User: What surface of the target does this minibinder cover? The target is a DUF4143 domain-containing protein from Shewanella, possibly just one domain of it.

Target sequence: MDKWSFLATVLEDDGRISEAIATGAAWEIWMQVELMIACRRLGWSVARELPYPAPLERKRLDMMFSDGREKVALELKVESAQTSGDALMAKVEDDRHKLALYPQSPGLSRWLLVLGYSWPVRCAMEDLERQQPERVILRIRGGIAAMLWEI

Starting binder, 72 residues: DEEREEREDLFYRVLKIIRRFLYRILERLIERVRRSLGGEEAAREILRLQARFSRVLDRVRRVLRRIIVDNA

The predicted pose of the binder on its target:
């Protein structure tokens, strides 16, 4: 599964993402659903809200998807009116630590996807890409910044 | 290798200065929009302003990288 192709899929309808942001509502679950639909259209299997393996079974993984050969465990975080700027980036760090607890196995990748739109968040993403270019990729379209961080 | 890393460091230092300058301008425009528009209309215009500034920064980044990193 190609990271750049995945980001292109995420940002395919940046206009709809902008509309969701403009409502002022929490839109993270909506984005999970949009991604499920997009991935299924491409022939990928997708599941939401899977428990982490024991002993962490109380934790939930946002999404698991597969193209039939490899799997991706995905955590998603989005910038919203309720959680923006530095507050968002703090929660992103929390999610990074959480996803690092998901057990590694052959054919499994662990991706943290972050969607943002504010200048401070864009700058933080650019700085992370600079600091860890082998793990972080960043794509911006229509003012929506999508960062993919392989954990 | 060492020379390229030094050029990358310079590139990022210059880029951060420009990002700070652009943010000052953008922040003033955002504040003006919030005073003159309400609710969802303001949110949409702010998103449009940020997208516009993002495109400007992308152009600046490409030019700076060419000058500082690639062309040295």
């Amino acid at each position: 599964m190609d990271k750049w192709s995945f980001l292109a899929t995420v940002l395919e309808d940046d206009g709809r993402i902008s509309e969701a942001i403009a409502t002022g509502a929490a839109w993270e679950i909506w984005m999970q659903v949009e991604l499920m639909i997009a991935c299924r259209r491409l022939g990928w299997s997708v599941a939401r809200e899977l428990p982490y393996p024991a002993p962490l079974e109380r934790k939930r993984l946002d999404m698991m998807f597969s193209d039939g050969r490899e799997k991706v465990a995905l955590e998603l975080k989005v910038e919203s009116a309720q959680t923006s700027g530095d507050a968002l980036m703090a929660k992103v760090e929390d999610d990074r630590h959480k996803l690092a607890l998901y057990p590694q196995s052959p054919g499994l990748s662990r991706w943290l996807l972050v969607l943002g739109y504010s200048w401070p968040v864009r700058c933080a993403m650019e700085d992370l890409e600079r600091q860890q270019p082998e793990r972080v990729i960043l794509r911006i379209r229509g003012g929506i910044a999508a960062m993919l961080w392989e954990i | 290798d060492e020379e390229r890393e030094e050029r990358e460091d310079l590139f990022y230092r210059v880029l951060k200065i420009i990002r700070r300058f652009l943010y000052r301008i953008l922040e003033r425009l955002i504040e003006r929009v919030r005073r003159s528009l309400g609710g969802e209309e303001a949110a949409r215009e702010i998103l449009r302003l940020q997208a516009r500034f993002s495109r400007v920064l992308d152009r600046v980044r490409r030019v700076l990288r060419r000058i500082i990193v690639d062309n040295a």

Model: Its two helices cover a patch that includes the target's helical residues S18, I21, A22, W119, P120, R122, C123, E126, D127 and R130, plus loop residues Y117 and S118. Every structure and binding outcome here is a computational prediction, not a measurement. Each mutant is compared with the reference, the best design so far.

User: The binder's L57, in helix 2, rests against the target's W119 and R122. Is L57S likely to gain or lose affinity?

Model: Likely to lose a great deal, and no reliable complex emerges. Serine is probably too small and polar to cover the tryptophan ring as leucine does.

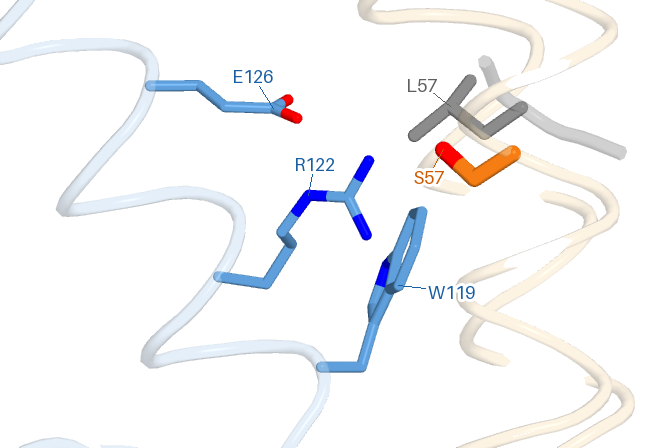
L57S beside target W119, R122 and E126, with the old side chain gray, the new one orange and target residues blue. These views use one predicted model apiece and draw its polar contacts as dashes; the text follows the consensus of the predictions, so the two can differ.

User: R44 in helix 2 forms a salt bridge with the target's E19 and touches A22. Will the target be bound less tightly after R44Y?

Model: Yes, less tightly, by prediction. Tyrosine lies against both residues but has no charge to pair with E19, which may explain the loss.

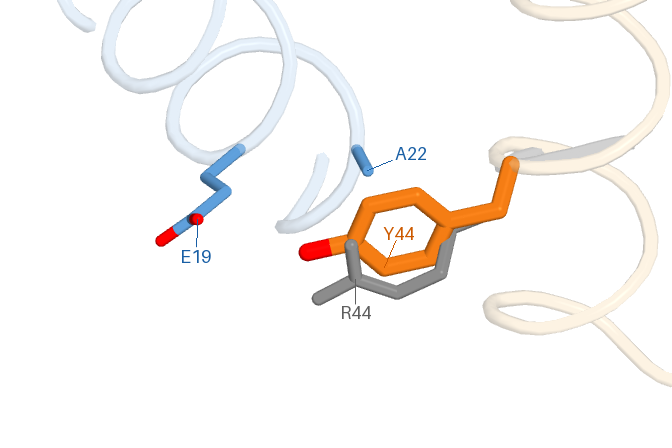
R44Y with target E19 and A22.

User: E8 in helix 1 only grazes the target's R130, while R61 in helix 2 pairs with E126 and sits near the like-charged R122. Can E8T with R61F out-bind the reference?

Model: No, it is predicted to fall far short, with no dependable binding pose. Losing the E126 salt bridge is a plausible cause, though the two mutations are not separated.

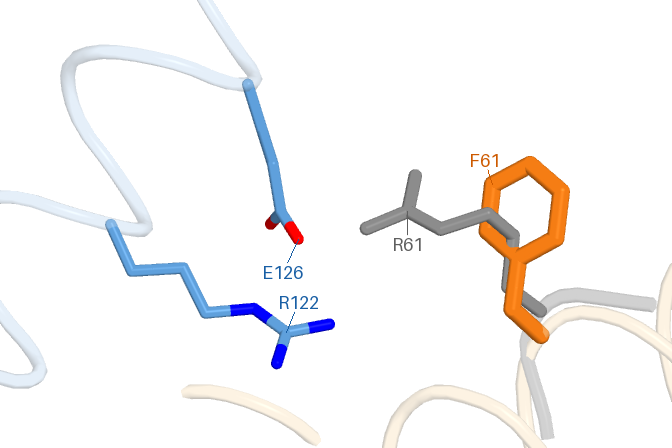
R61F with target R122 and E126.

User: E40 in helix 2 touches the target's A22 and lies near its negative E19. Is E40P predicted to strengthen or weaken binding?

Model: Predicted to weaken it greatly, leaving the binder's placement uncertain. Proline removes a repulsion, but its rigid ring may distort this part of the helix.

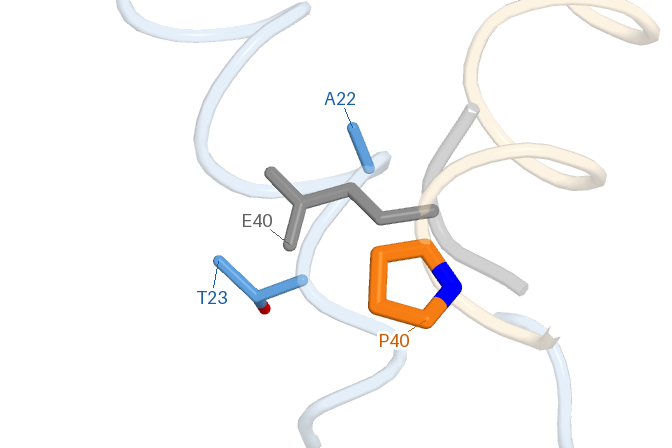
E40P with target A22 and T23.

User: S54 in helix 2 hydrogen-bonds to the target's R122. Rank S54G against the reference: which binds more strongly?

Model: The mutant appears stronger in the prediction and becomes the reference. G54 bonds to R122 through its backbone, so dropping the side chain may allow a closer approach. Elsewhere, the binder's E40 no longer crowds the target's E19, although its D58 now lies near the like-charged E126.

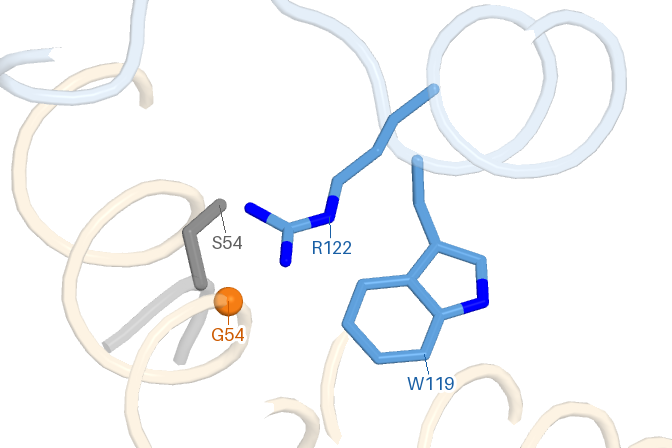
S54G with target W119 and R122.

User: R61 pairs with the target's E126, close to R122. Would R61E bind less well than the reference?

Model: Yes, far less well is the expectation, and no convincing complex forms. Glutamate could suit R122, but it would repel E126, which seems to be the more important partner.

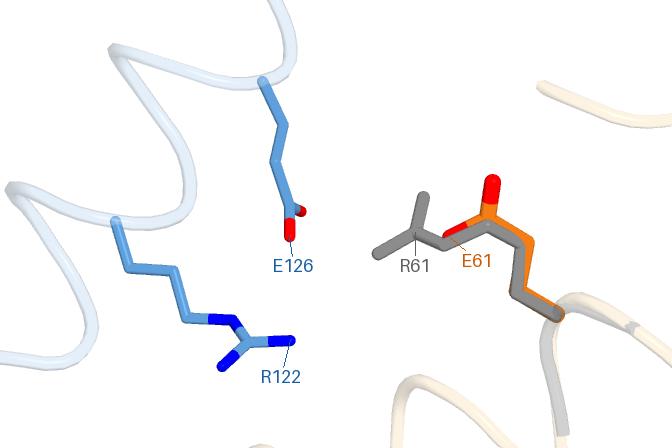
R61E laid onto the earlier design's pose, with target R122 and E126.

User: L47 in helix 2 nestles against the target's S18, I21 and Y117. Is L47V likely to gain or lose affinity?

Model: Likely to lose heavily, with no trustworthy pose. Valine is also hydrophobic, but it probably cannot reach as far into this patch, and its branching near the backbone suits a helix less well.

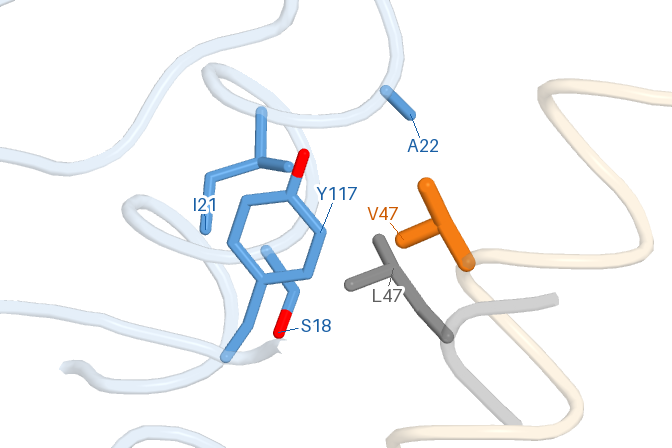
L47V with target S18, I21, A22 and Y117.

User: F53 in helix 2 leans on the target's W119. Will binding be less tight after F53V?

Model: Yes, the model has it less tight. Valine still touches W119, but the binder's R19 stops packing there and G54 loses its bond to R122. The large ring may help seat its neighbors.

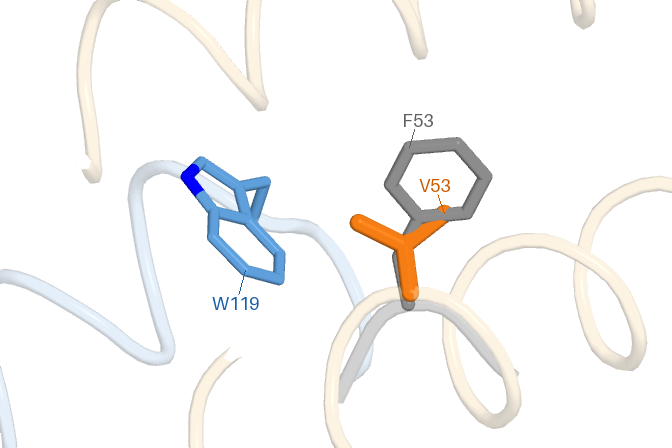
F53V with target W119.

User: Can R61K, replacing the arginine that pairs with the target's E126 beside R122, out-bind the reference?

Model: Yes, it is predicted to, and it is carried forward. Lysine keeps both the salt bridge and the positive neighbor, while the binder's D9 loses its pairing with R130. These contacts don't explain the gain, though retaining the positive charge fits the other results at 61.

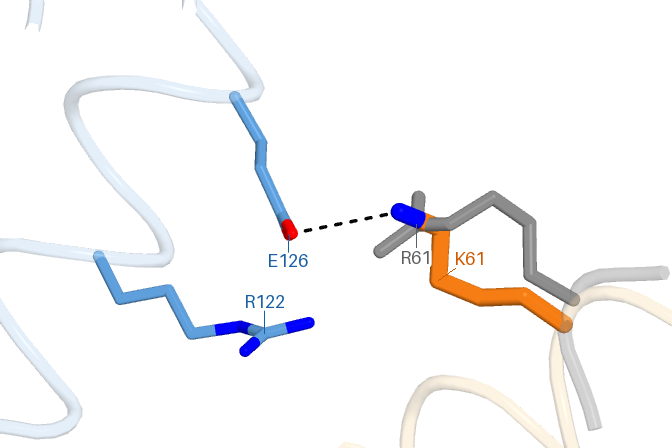
R61K with target R122 and E126.

User: Y12 in helix 1 lies against the target's R130. Is Y12D predicted to strengthen or weaken binding?

Model: Neither; predicted binding stays about the same, so Y12 remains. Aspartate touches R130 and forms a salt bridge with it, as the binder's E8 now does too. The binder's R65 comes near that arginine, while K61 leaves R122. The new charge pairs may merely make up for the lost ring.

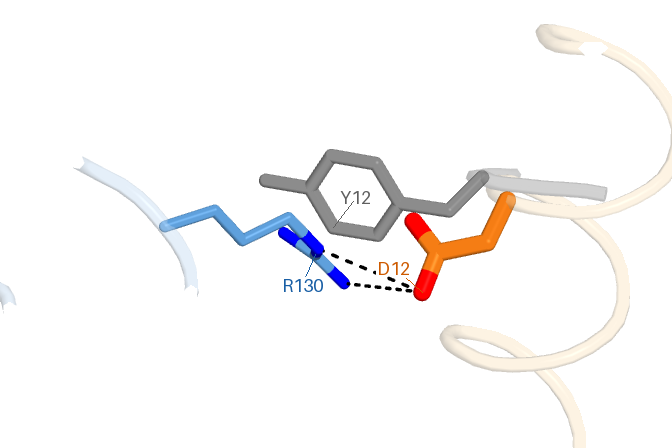
Y12D with target R130.

User: A43 in helix 2 touches the target's A22. How does A43Q rank against the reference?

Model: They look equivalent in the model, and alanine stays. Glutamine keeps the contact and adds hydrogen bonds to Y117 and the backbone of I21. Such bonds may only repay the cost of shedding water and fixing a flexible side chain.

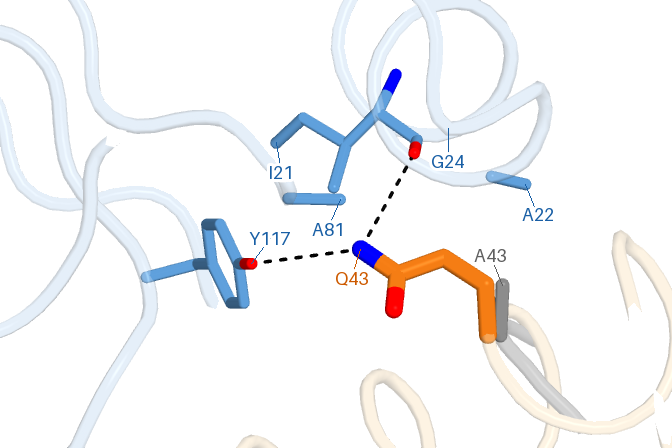
A43Q with target I21, A22, G24, A81 and Y117.

User: Y23 in helix 1 covers the target's W119 and P120. Q50 in helix 2 touches S118 and hydrogen-bonds to the W119 backbone. Would Y23W with Q50N bind less well than the reference?

Model: No, it is expected to bind better, and both mutations join the reference. W23 covers the same residues, and N50 keeps glutamine's contacts while adding Y117. The binder's E40 leaves A22, and its D58 no longer crowds E126. A broader ring or a shorter amide could improve the fit, but neither can be credited alone.

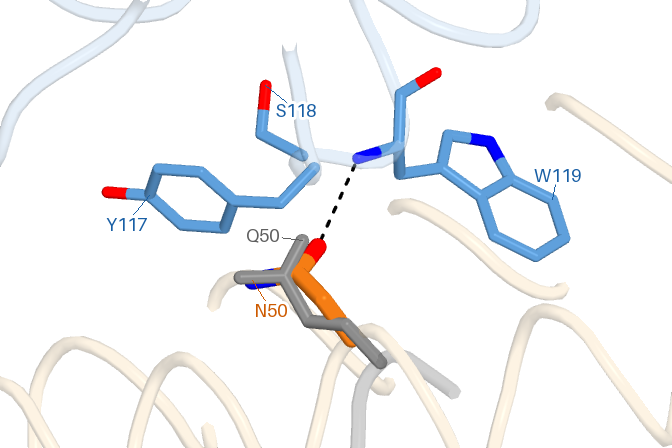
Q50N with target Y117, S118 and W119.

User: L57 now rests on the target's W119 alone. Is L57M likely to gain or lose affinity?

Model: Likely to lose. Methionine still meets W119, but the binder's G54 loses its bond to R122. Leucine's shape seems to matter as well as its hydrophobicity.

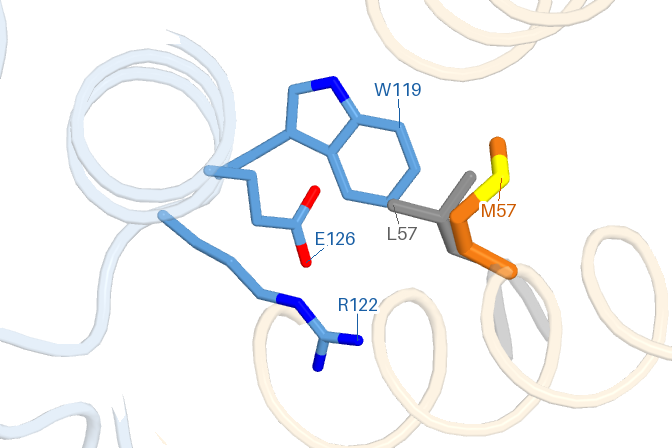
L57M with target W119, R122 and E126.

User: R19 in helix 1 touches the target's W119 and C123, bonds to W119 through its own backbone and pairs with D127. L57 sits on W119. Will binding be less tight after R19E with L57R?

Model: Yes, less tight in the prediction. E19 of the binder keeps the packing but loses both polar links. R57 touches W119 and C123 and pairs with E126, and the binder's K16 takes over D127. G54 loses its bond to R122, and K61 moves away from that residue. The substitute salt bridges apparently compensate only in part, and the blame cannot be assigned to one mutation.

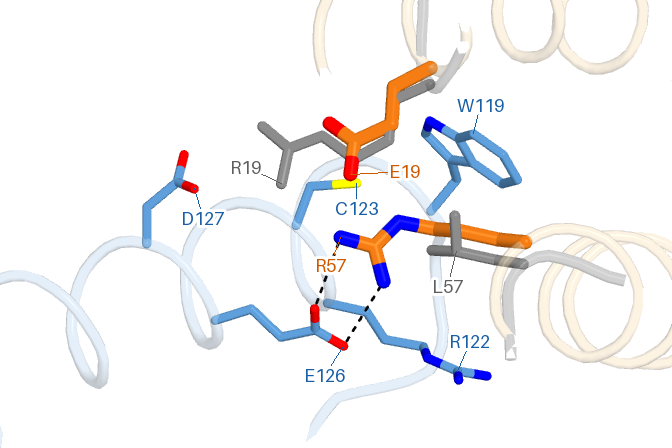
R19E and L57R with target W119, R122, C123, E126 and D127.

User: Can R19L alone out-bind the reference, replacing the arginine that spans the target's W119, C123 and D127?

Model: No, it is computed to fall far short, without a reliable pose. Leucine cannot pair with D127, and that acid may be left without a partner.

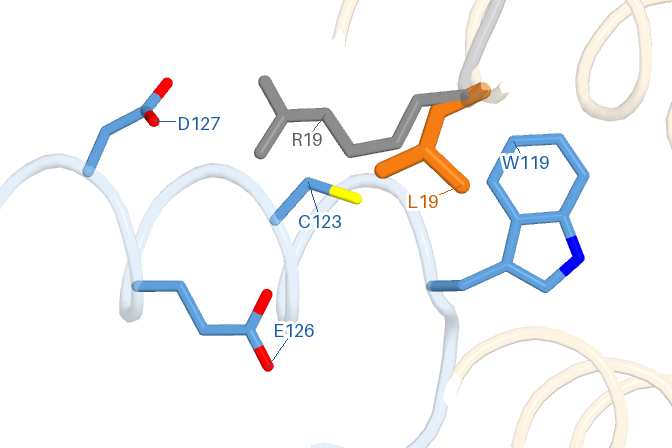
R19L with target W119, C123, E126 and D127.

User: Is R19M, with a longer hydrophobic chain at that same W119, C123 and D127 site, predicted to strengthen or weaken binding?

Model: Predicted to weaken it greatly. Methionine touches W119 and C123 but lacks the hydrogen bond and salt bridge, so packing alone seems insufficient. The milder loss in the R19E double mutant may reflect its replacement charge pairs.

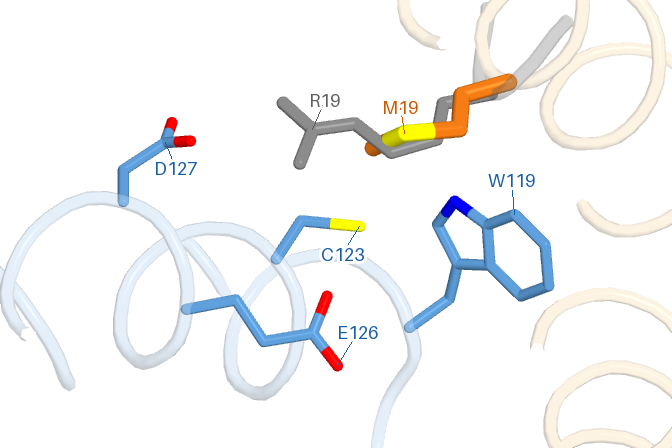
R19M with target W119, C123, E126 and D127.

User: A51 in helix 2 just brushes the target's G143. Which binds more strongly, A51E or the reference?

Model: Neither; the predictions look equivalent, so A51 stays. Glutamate settles against G143 but finds no charged partner, which probably makes the extra contact worth little.

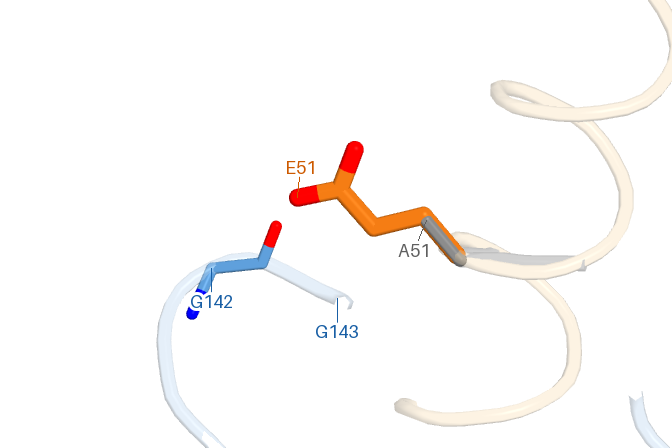
A51E with target G142 and G143.

User: E40 now touches the target's T23, and F53 leans on W119. Would E40V with F53L bind less well than the reference?

Model: Yes, far less well, according to the model. V40 hardly reaches A22 or T23, L53 still meets W119, and the binder's L47 loses I21. Both ends of the helix 2 contact may loosen, though each mutation's share is unknown.

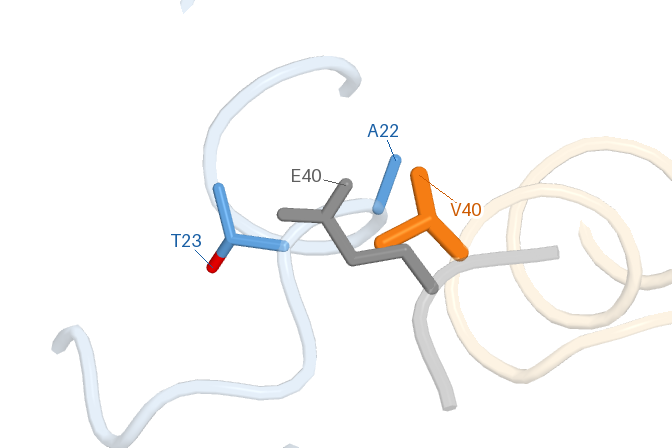
E40V with target A22 and T23.

User: E8 has no lasting target contact, while N50 touches the target's Y117 and S118 and bonds to the W119 backbone. Is E8V with N50F likely to gain or lose affinity?

Model: Likely to lose a lot, with no credible complex. Phenylalanine cannot make that hydrogen bond and may be too bulky, although a contribution from E8V is not excluded.

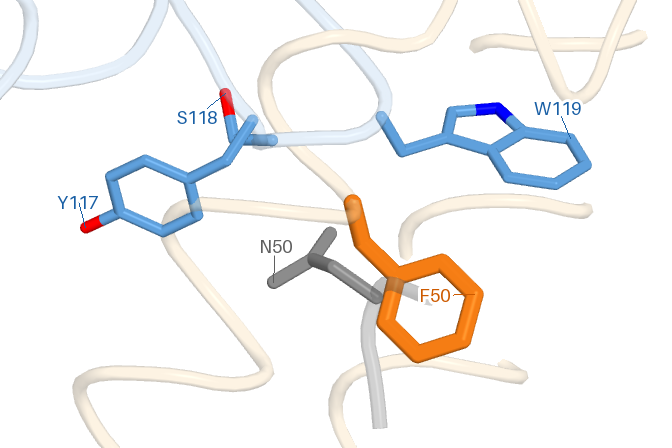
N50F laid onto the earlier design's pose, with target Y117, S118 and W119.

User: Which design is best overall?

Model: The one carrying Y23W, Q50N, S54G and R61K. It is predicted to bind far better than the starting design, with a confidently modelled interface.

Final sequence: DEEREEREDLFYRVLKIIRRFLWRILERLIERVRRSLGGEEAAREILRLNARFGRVLDRVKRVLRRIIVDNA

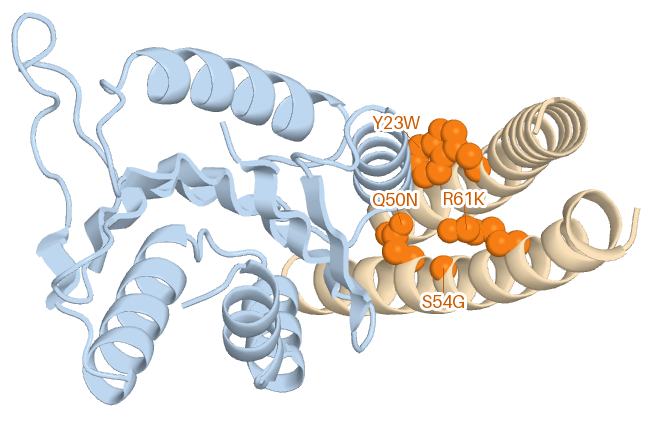
The whole final complex, with the target pale blue, the binder pale orange and side chains that differ from the start as orange spheres.

User: What does this target want from a binder?

Model: The predictions favor a close hydrophobic fit around the target's W119, supplied by the binder's L22, W23, L26, F53 and L57, with L47 against the target's S18, I21 and Y117. They also favor a small amide at binder position 50 bonding to the W119 backbone, judged only together with W23, and glycine at 54 beside the target's R122.

Around that core, they favor arginine at binder position 19 for the target's D127 and lysine at 61 for E126, with the binder's D58 pairing with R122. Arginine is also preferred to tyrosine at 44. Positions 12, 43 and 51 tolerate the polar replacements tried, without predicted gain.

The predictions argue against shrinking 47, 53 or 57, methionine at 57, hydrophobic replacements at 19, a negative charge at 61, proline at 40 and, less certainly, a bulky ring at 50.